A lone tryptophan, set on a strand among methionine, leucine and many charged side chains, marks the site we are studying. The target is a GIY-YIG nuclease family protein from Kingella, possibly just one domain of it, and the binder is a helical minibinder of 63 residues.

Target sequence: MSNPTDIKTVKLIYPQIYAYRLPEMPDKNGWIKIGYTERKNADERIKEQTHTAAVRLNYDKLWAEPAKFRDSDEWFKDKQLHAYLRKIKHIQQAEDKSEWFYYNGNPEHAQRHFQDFIQRDYSQ

Starting binder: NMSKKEFREKVYEIMSDYFKEDGKITAQADNYTLAEREELEKKNYKKSAKRLEKLVEEYKKSQ

The predicted pose of the binder on its target:
């Protein structure tokens, strides 16, 4: 008689780091949201943050990429990346430790910093 | 007698509060189960949506 309590759970997740900005919000001028999702489509997560029934904020998705180190092939989460970004000279995280980082008029630097991070395993 | 500019500024204020709270939930995600985090995120969304609905009603009333 087989054991009926042998349960297999399969959950497909897609760990990603995504980055976007909100050109319509004055207090977010120069700021980039750098977040983490396990959803297949990062835009679904971003829309949860920017779209309501009453208001839809236009967002500018800068990139969405696997949260995976190239050399070790290990997955990581936003906490590790955020710790790395806080160490970069001239990069400021929001004072409330939210996922907002100040890049001023150079949003492309965020993707370069991300690529540098995943190129070398800085998760110590 | 809320102006169009004042209405827009209040919308941005509500959305700024939403992102601030969303960031706090995310920064403390290690302290929550997945279900707890999703509930906090849902509450934050509903609170902000309700604030926006009330603001729209207030704006219409002042016209």
């Amino acid at each position: 008689m087989s054991n009926p309590t042998d349960i297999k759970t399969v959950k497909l997740i897609y760990p990603q780091i995504y980055a976007y900005r909100l050109p319509e919000m004055p207090d977010k001028n120069g700021w980039i949201k750098i977040g983490y999702t396990e959803r297949k489509n990062a835009d679904e997560r971003i829309k949860e943050q920017t779209h309501t029934a009453a208001v839809r904020l236009n967002y500018d998705k800068l990139w969405a990429e696997p949260a995976k180190f190239r050399d070790s092939d290990e997955w990581f989460k936003d906490k590790q990346l955020h710790a790395y970004l806080r160490k970069i000279k001239h990069i400021q995280q929001a004072e409330d430790k939210s996922e907002w980082f100040y890049y001023n008029g150079n949003p492309e630097h965020a993707q370069r910093h991300f690529q540098d991070f995943i190129q070398r395993d800085y998760s110590q | 007698n809320m102006s169009k500019k004042e209405f827009r500024e209040k919308v941005y204020e509500i959305m700024s509060d939403y992102f601030k709270e969303d960031g706090k939930i995310t920064a403390q995600a290690d302290n929550y189960t997945l279900a707890e985090r999703e509930e906090l995120e849902k509450k934050n969304y509903k609170k902000s949506a309700k604030r926006l609905e009330k603001l729209v009603e207030e704006y219409k009333k002042s016209q």

Nothing here is measured: structures and binding effects alike are computed predictions. Each variant is built on, and compared with, the best design so far, called the reference. We begin with a binder that the modelling cannot place confidently on the target.

## Variant 1: A27R

Is A27R predicted to strengthen or weaken binding to the target?

Prediction: Neither; predicted binding stays about the same. A small alanine in the binder's first helix becomes a long, positive arginine. The binder has no reliable position either way, so we cannot assign the arginine a partner. A27 stays.

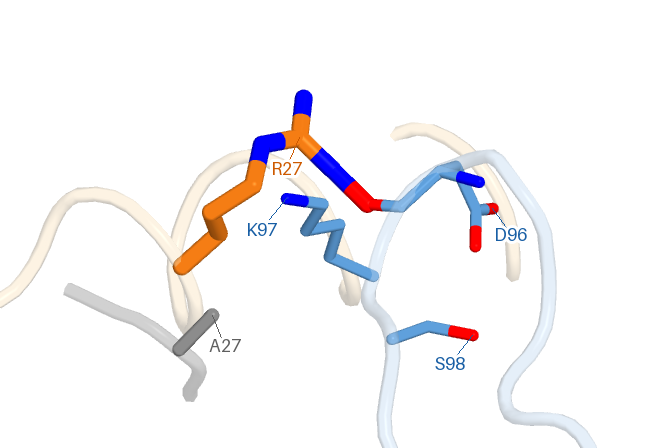
A27R near target D96, K97 and S98, with the old side chain gray, the new one orange and target residues blue. Only one of the repeated predictions is pictured each time, with dashes for its possible hydrogen bonds; the discussion ignores those that don't recur across predictions.

## Variant 2: F19V

Is complex formation favoured or disfavoured by F19V?

Prediction: Disfavoured. Valine keeps this first-helix position nonpolar, but it is much smaller than phenylalanine and less suited to a helix. Either could matter, though without a dependable pose no contact explains the result. F19 stays.

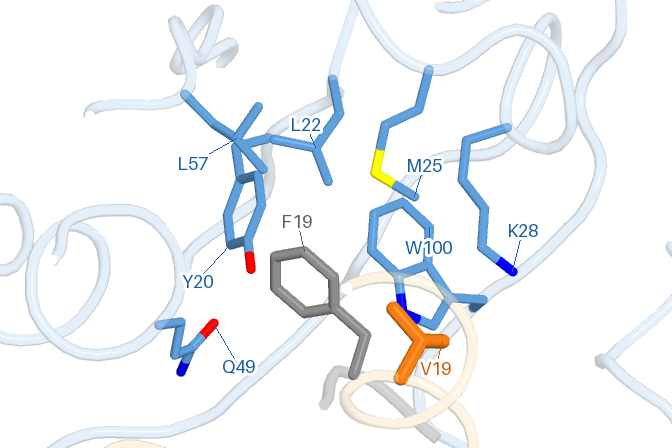
F19V with target residues including L22, M25, L57 and W100.

## Variant 3: Y12F

If Y12F goes into the binder, is the complex more or less stable?

Prediction: About equally stable. The mutation removes a hydroxyl from the first helix and keeps the aromatic ring. Since placement remains uncertain, we learn little about what the hydroxyl could do in a settled interface. The reference keeps Y12.

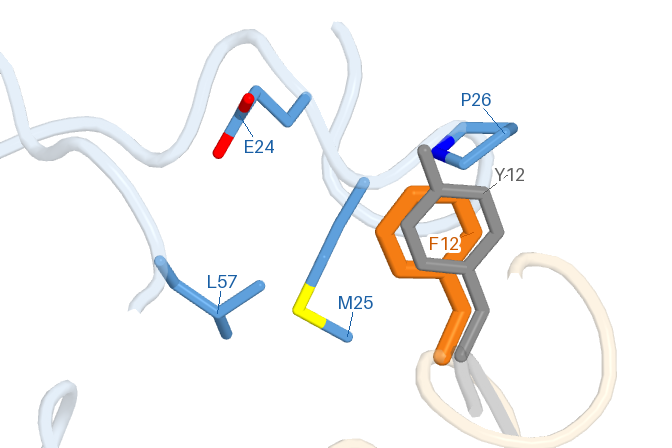
Y12F with target E24, M25, P26 and L57.

## Variant 4: F19L

Is the F19L version a better binder than the reference?

Prediction: No, it is expected to be poorer. Leucine is larger than valine and comfortable in a helix, yet it also falls short. That hints at a need for phenylalanine's size or flat ring, although there are still no trustworthy contacts to confirm it. F19 stays.

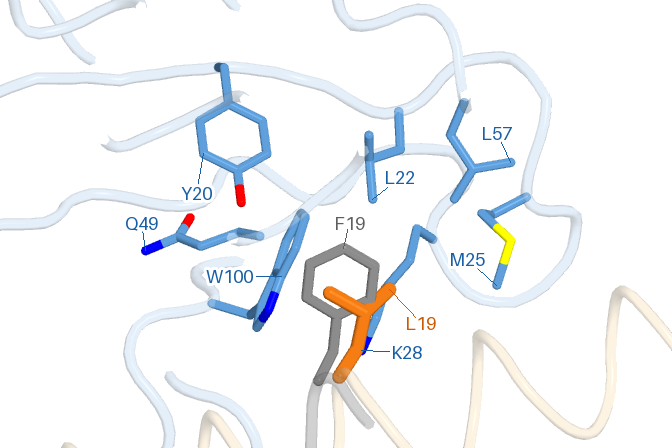
F19L with target residues including L22, M25, L57 and W100.

## Variant 5: Y45A

Does Y45A strengthen or weaken predicted binding?

Prediction: It strengthens it. With alanine at this second-helix position, the binder takes up a confident pose, and A45 rests against T52 in a target loop. Perhaps the bulky tyrosine obstructs that approach, while a methyl group fits and also supports the helix. Y45A enters the reference.

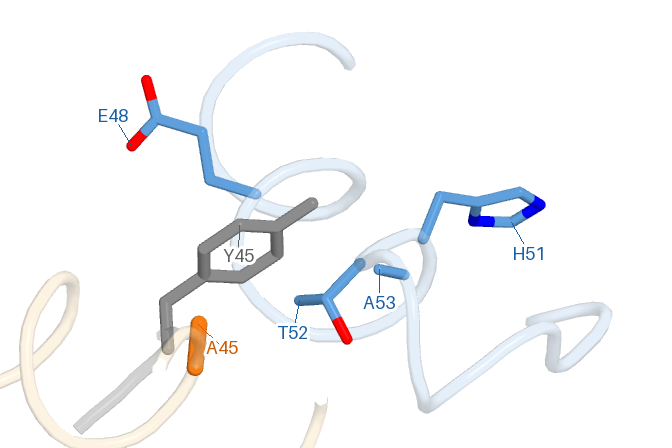
Y45A with target E48, H51, T52 and A53.

## Variant 6: M15F

Does M15F favour or disfavour formation of the complex?

Prediction: It disfavours it. M15, in the binder's first helix, lies against the target's V55 and L57, and with phenylalanine the pose becomes uncertain again. In these surroundings, a flexible methionine may fit where a rigid ring does not. The mutation is not kept.

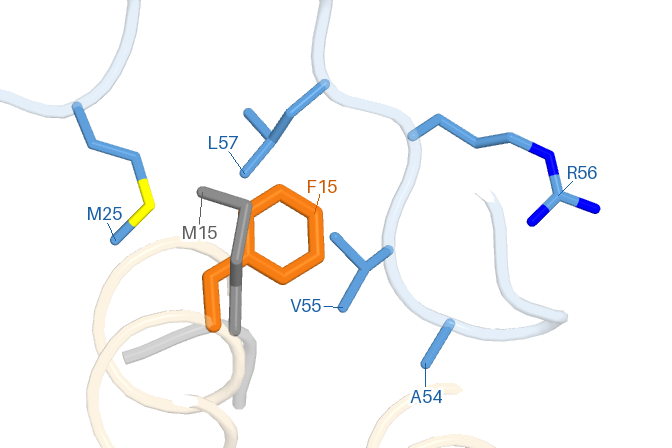
M15F with target residues including M25, V55 and L57.

## Variant 7: Y12D/L52F

Would Y12D/L52F make the complex more or less stable?

Prediction: Less stable. Binder Y12 covers the target's M25, P26 and D27, hydrogen bonding to both the side chain and backbone of D27. Aspartate, short and negative beside an acidic loop, holds no lasting contact. Hydrogen bonds from binder S16 to target D27 and from binder T26 to the target's E99 backbone also disappear.

In the second helix, F52 touches target A54 just as L52 does. Losing the tyrosine is thus the likelier cause, though the pair does not isolate it. Neither mutation is kept.

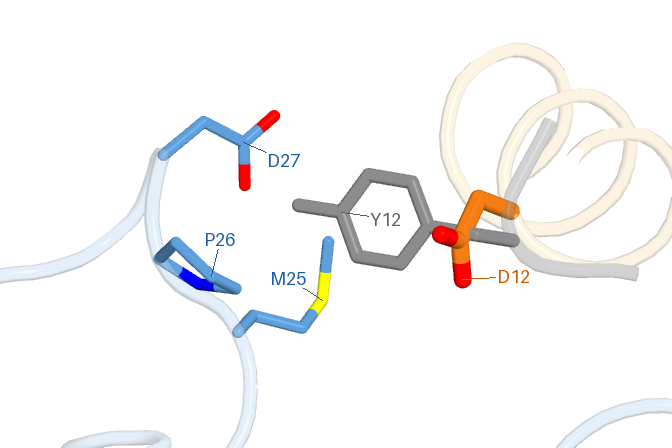
Y12D with target M25, P26 and D27.

## Variant 8: L34S

Does L34S give a better binder than the reference?

Prediction: No, a poorer one in the model. L34, in the binder's second helix, leans on the target's Y36 and E38, while the small, polar serine makes no consistent contact. The lost packing apparently outweighs any relief from binder R37 no longer sitting near the like-charged target K33. L34 stays.

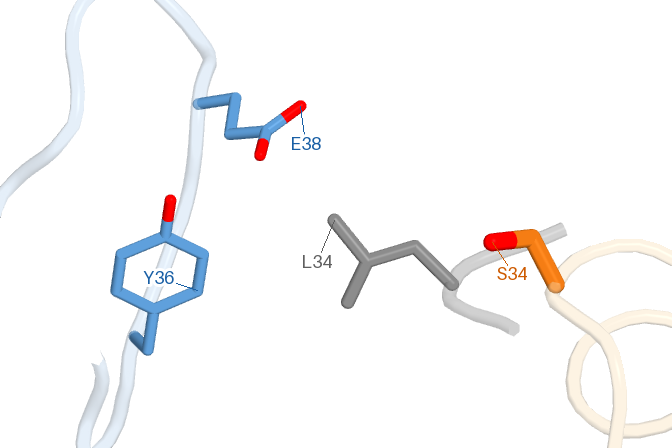
L34S with target Y36 and E38.

## Variant 9: Y12L/A49N

Is Y12L/A49N expected to strengthen or weaken binding?

Prediction: To weaken it. Leucine only grazes the target's E24, M25, P26 and L57, and cannot make tyrosine's hydrogen bonds to D27. In the second helix, A49 brushes target A53 and A54, and N49 just as lightly brushes T52 and A53.

The whole pose moves. Binder V11 and F19 gain contact with target V55 and Q49 respectively, but binder M15 leaves V55, and binder Y18 loses both T52 and its hydrogen bond to the Q49 backbone. Either mutation could contribute, and both are dropped.

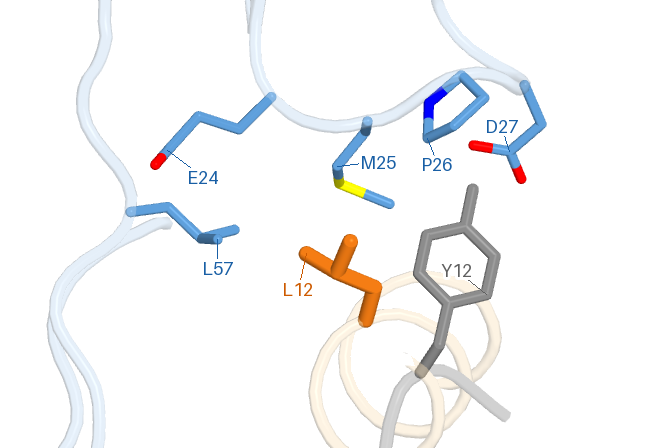
Y12L with target E24, M25, P26, D27 and L57.

## Variant 10: T26E

Is complex formation favoured or disfavoured by T26E?

Prediction: Favoured. T26, in the binder's first helix, touches target E99 and hydrogen bonds to its backbone. Glutamate preserves both interactions, adds packing against target K33 and S98, and forms a salt bridge with K33. Reaching that lysine seems to be worth the cost of a negative charge near E99. T26E is carried forward.

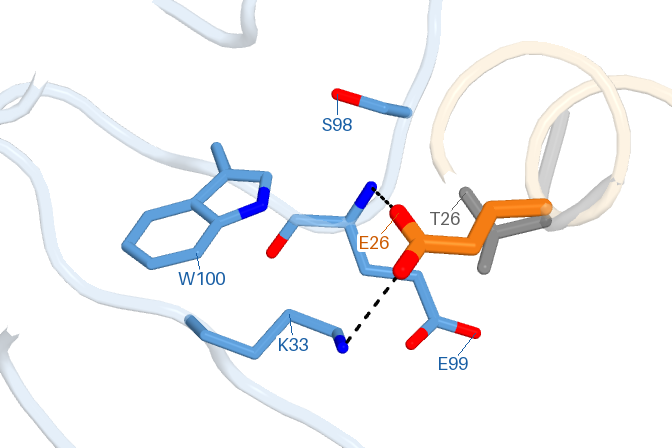
T26E with target K33, S98, E99 and W100.

## Variant 11: F19R/L34V

With F19R/L34V in the binder, is the complex more or less stable?

Prediction: Much less stable. Binder F19 sits against a nonpolar patch of target L22, M25, V55 and L57, whereas arginine merely skims M25. Binder Y12 also loses its packing on M25 and P26 and its hydrogen bond to the D27 backbone.

Small gains do not compensate: binder V34 meets target E38 more fully than L34 does here, and binder E26 hydrogen bonds to target S98. Replacing a ring with a charge on a greasy surface is the probable culprit, consistent with the earlier losses at position 19. Neither mutation is kept.

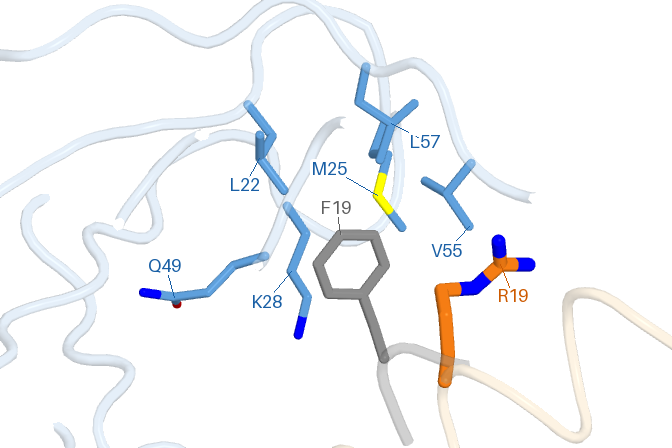
F19R with target residues including L22, M25, V55 and L57.

## Variant 12: M15F

Is the M15F version a better binder than a reference that now carries T26E?

Prediction: No, it is predicted to be far poorer. The ring keeps methionine's contacts with target V55 and L57 and adds M25, while binder Y12 loses its packing on target D27. The ring may disturb its neighbours, but these contacts hardly explain so large a drop. The reference keeps M15.

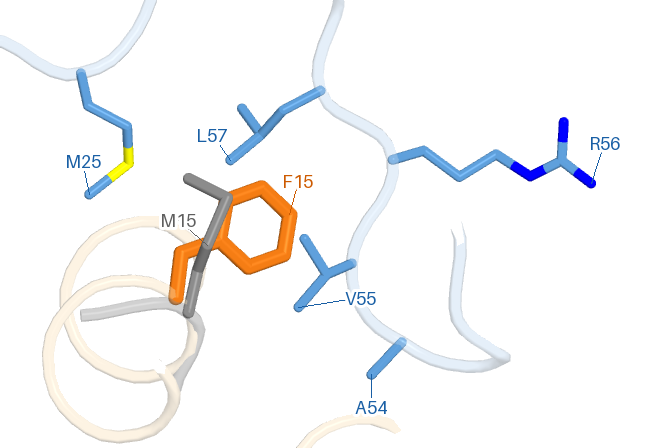
M15F with target residues including M25, V55 and L57.

## Variant 13: D30N

Does D30N strengthen or weaken predicted binding?

Prediction: Neither; it is about unchanged. D30, in the binder's first helix, forms a salt bridge with target K79. The neutral asparagine gives up the bridge but still lies against the lysine, suggesting that this charge pair contributes little. D30 stays.

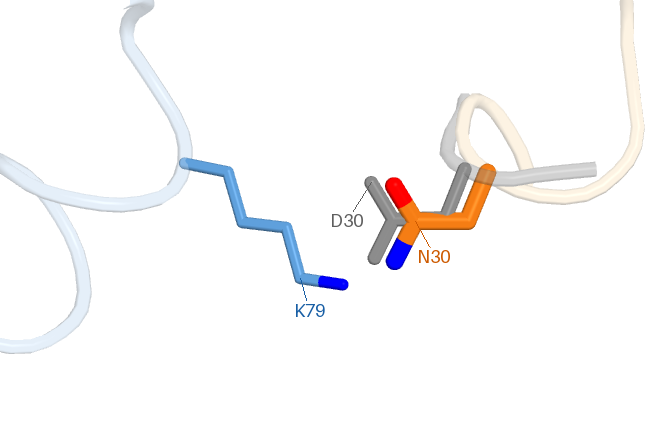
D30N with target K79.

## Variant 14: N1S/Y18M

Does N1S/Y18M favour or disfavour the complex?

Prediction: It favours it. The binder's first residue has no sustained target contact as either asparagine or serine. In the first helix, Y18 touches target T52 and V55 and hydrogen bonds to the Q49 backbone, while M18 retains only T52.

Meanwhile, binder V11 gains target V55, and binder Y12 trades its packing and hydrogen bonds at D27 for packing on E24 and L57. The slimmer methionine may let the helix settle onto the nonpolar patch, though its effect is not separated from that of N1S. Both are carried forward.

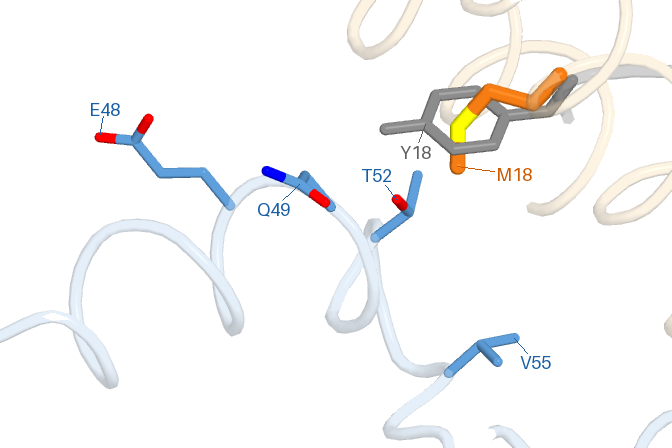
Y18M with target E48, Q49, T52 and V55.

## Variant 15: M15F/S48G

If M15F/S48G goes into the binder, is the complex more or less stable?

Prediction: More stable. Binder M15 now touches target M25, T52, V55 and L57, and F15 exchanges T52 for T50. In the second helix, S48 only brushes T52, and glycine makes no steady contact. Binder A49 comes to rest on T52, binder M18 leaves it, and binder V11 leaves V55. Binder R37 also moves clear of target K33.

Why does a ring that twice fares badly now belong to an improvement? The earlier Y18M or the accompanying S48G may make room for it, but no variant separates these explanations or shows that F15 itself helps. Both mutations join the reference.

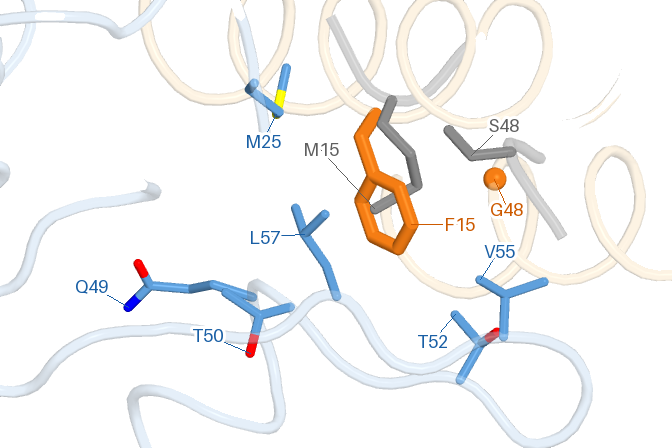
M15F/S48G with target M25, Q49, T50, T52, V55 and L57.

## Variant 16: E38N

Does E38N make a better binder than the reference?

Prediction: No, the two are computed to be on par. The binder's E38, in the second helix, forms a salt bridge with target R39, whereas asparagine finds no regular partner. Exposed charge pairs often gain little over contact with water, which may apply here. The binder keeps E38.

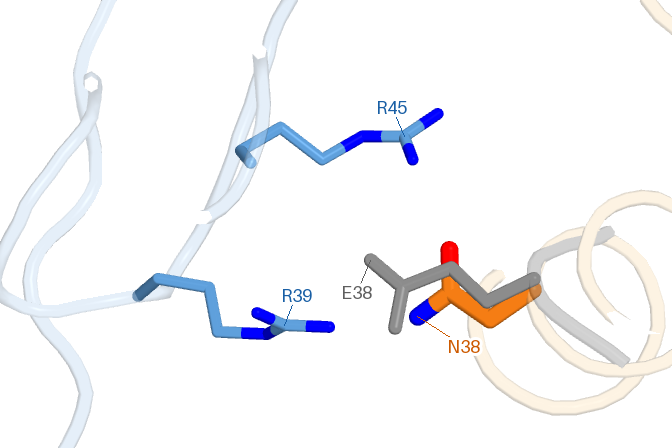
E38N with target R39 and R45.

## What the target wants

The best design is variant 15, carrying N1S/M15F/Y18M/T26E/Y45A/S48G. It has a confident modelled interface and is predicted to bind far better than the starting design.

Final binder: SMSKKEFREKVYEIFSDMFKEDGKIEAQADNYTLAEREELEKKNAKKGAKRLEKLVEEYKKSQ

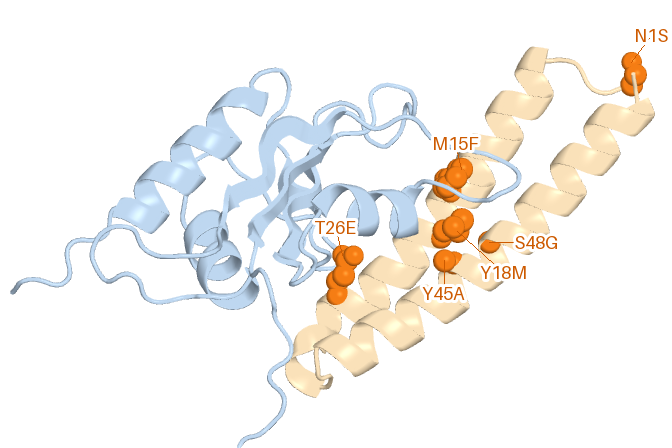
The final complex, with the target pale blue, the binder pale orange and side chains that differ from the start as orange spheres.

The predictions favour a nonpolar face on the binder's first helix, laid over the target's M25 and L57. Binder F19 also reaches target L22, K28, Q49 and W100, and every variant replacing it fares worse. Binder Y12 covers the target's E24 to P26 and hydrogen bonds to the E24 backbone; a ring seems preferred there, while the hydroxyl's value is unsettled. Position 15 suits a hydrophobic side chain, with phenylalanine favoured only in the design that also has M18 and G48.

Around this core, the predictions favour glutamate at binder position 26 to reach target K33, a nonpolar residue at 34, and alanine over tyrosine at 45. Binder A49 and L52 rest on target T52, and binder S16 hydrogen bonds to target D27. Salt bridges from binder R37 to target D78 and E99, and from binder E41 to target R45, are present but untested. Those from binder D30 and E38 each appear dispensable.

On these predictions, avoid smaller or charged replacements for the binder's Y12 and F19, a small polar residue at 34, and added bulk at 15 without regard to its neighbours.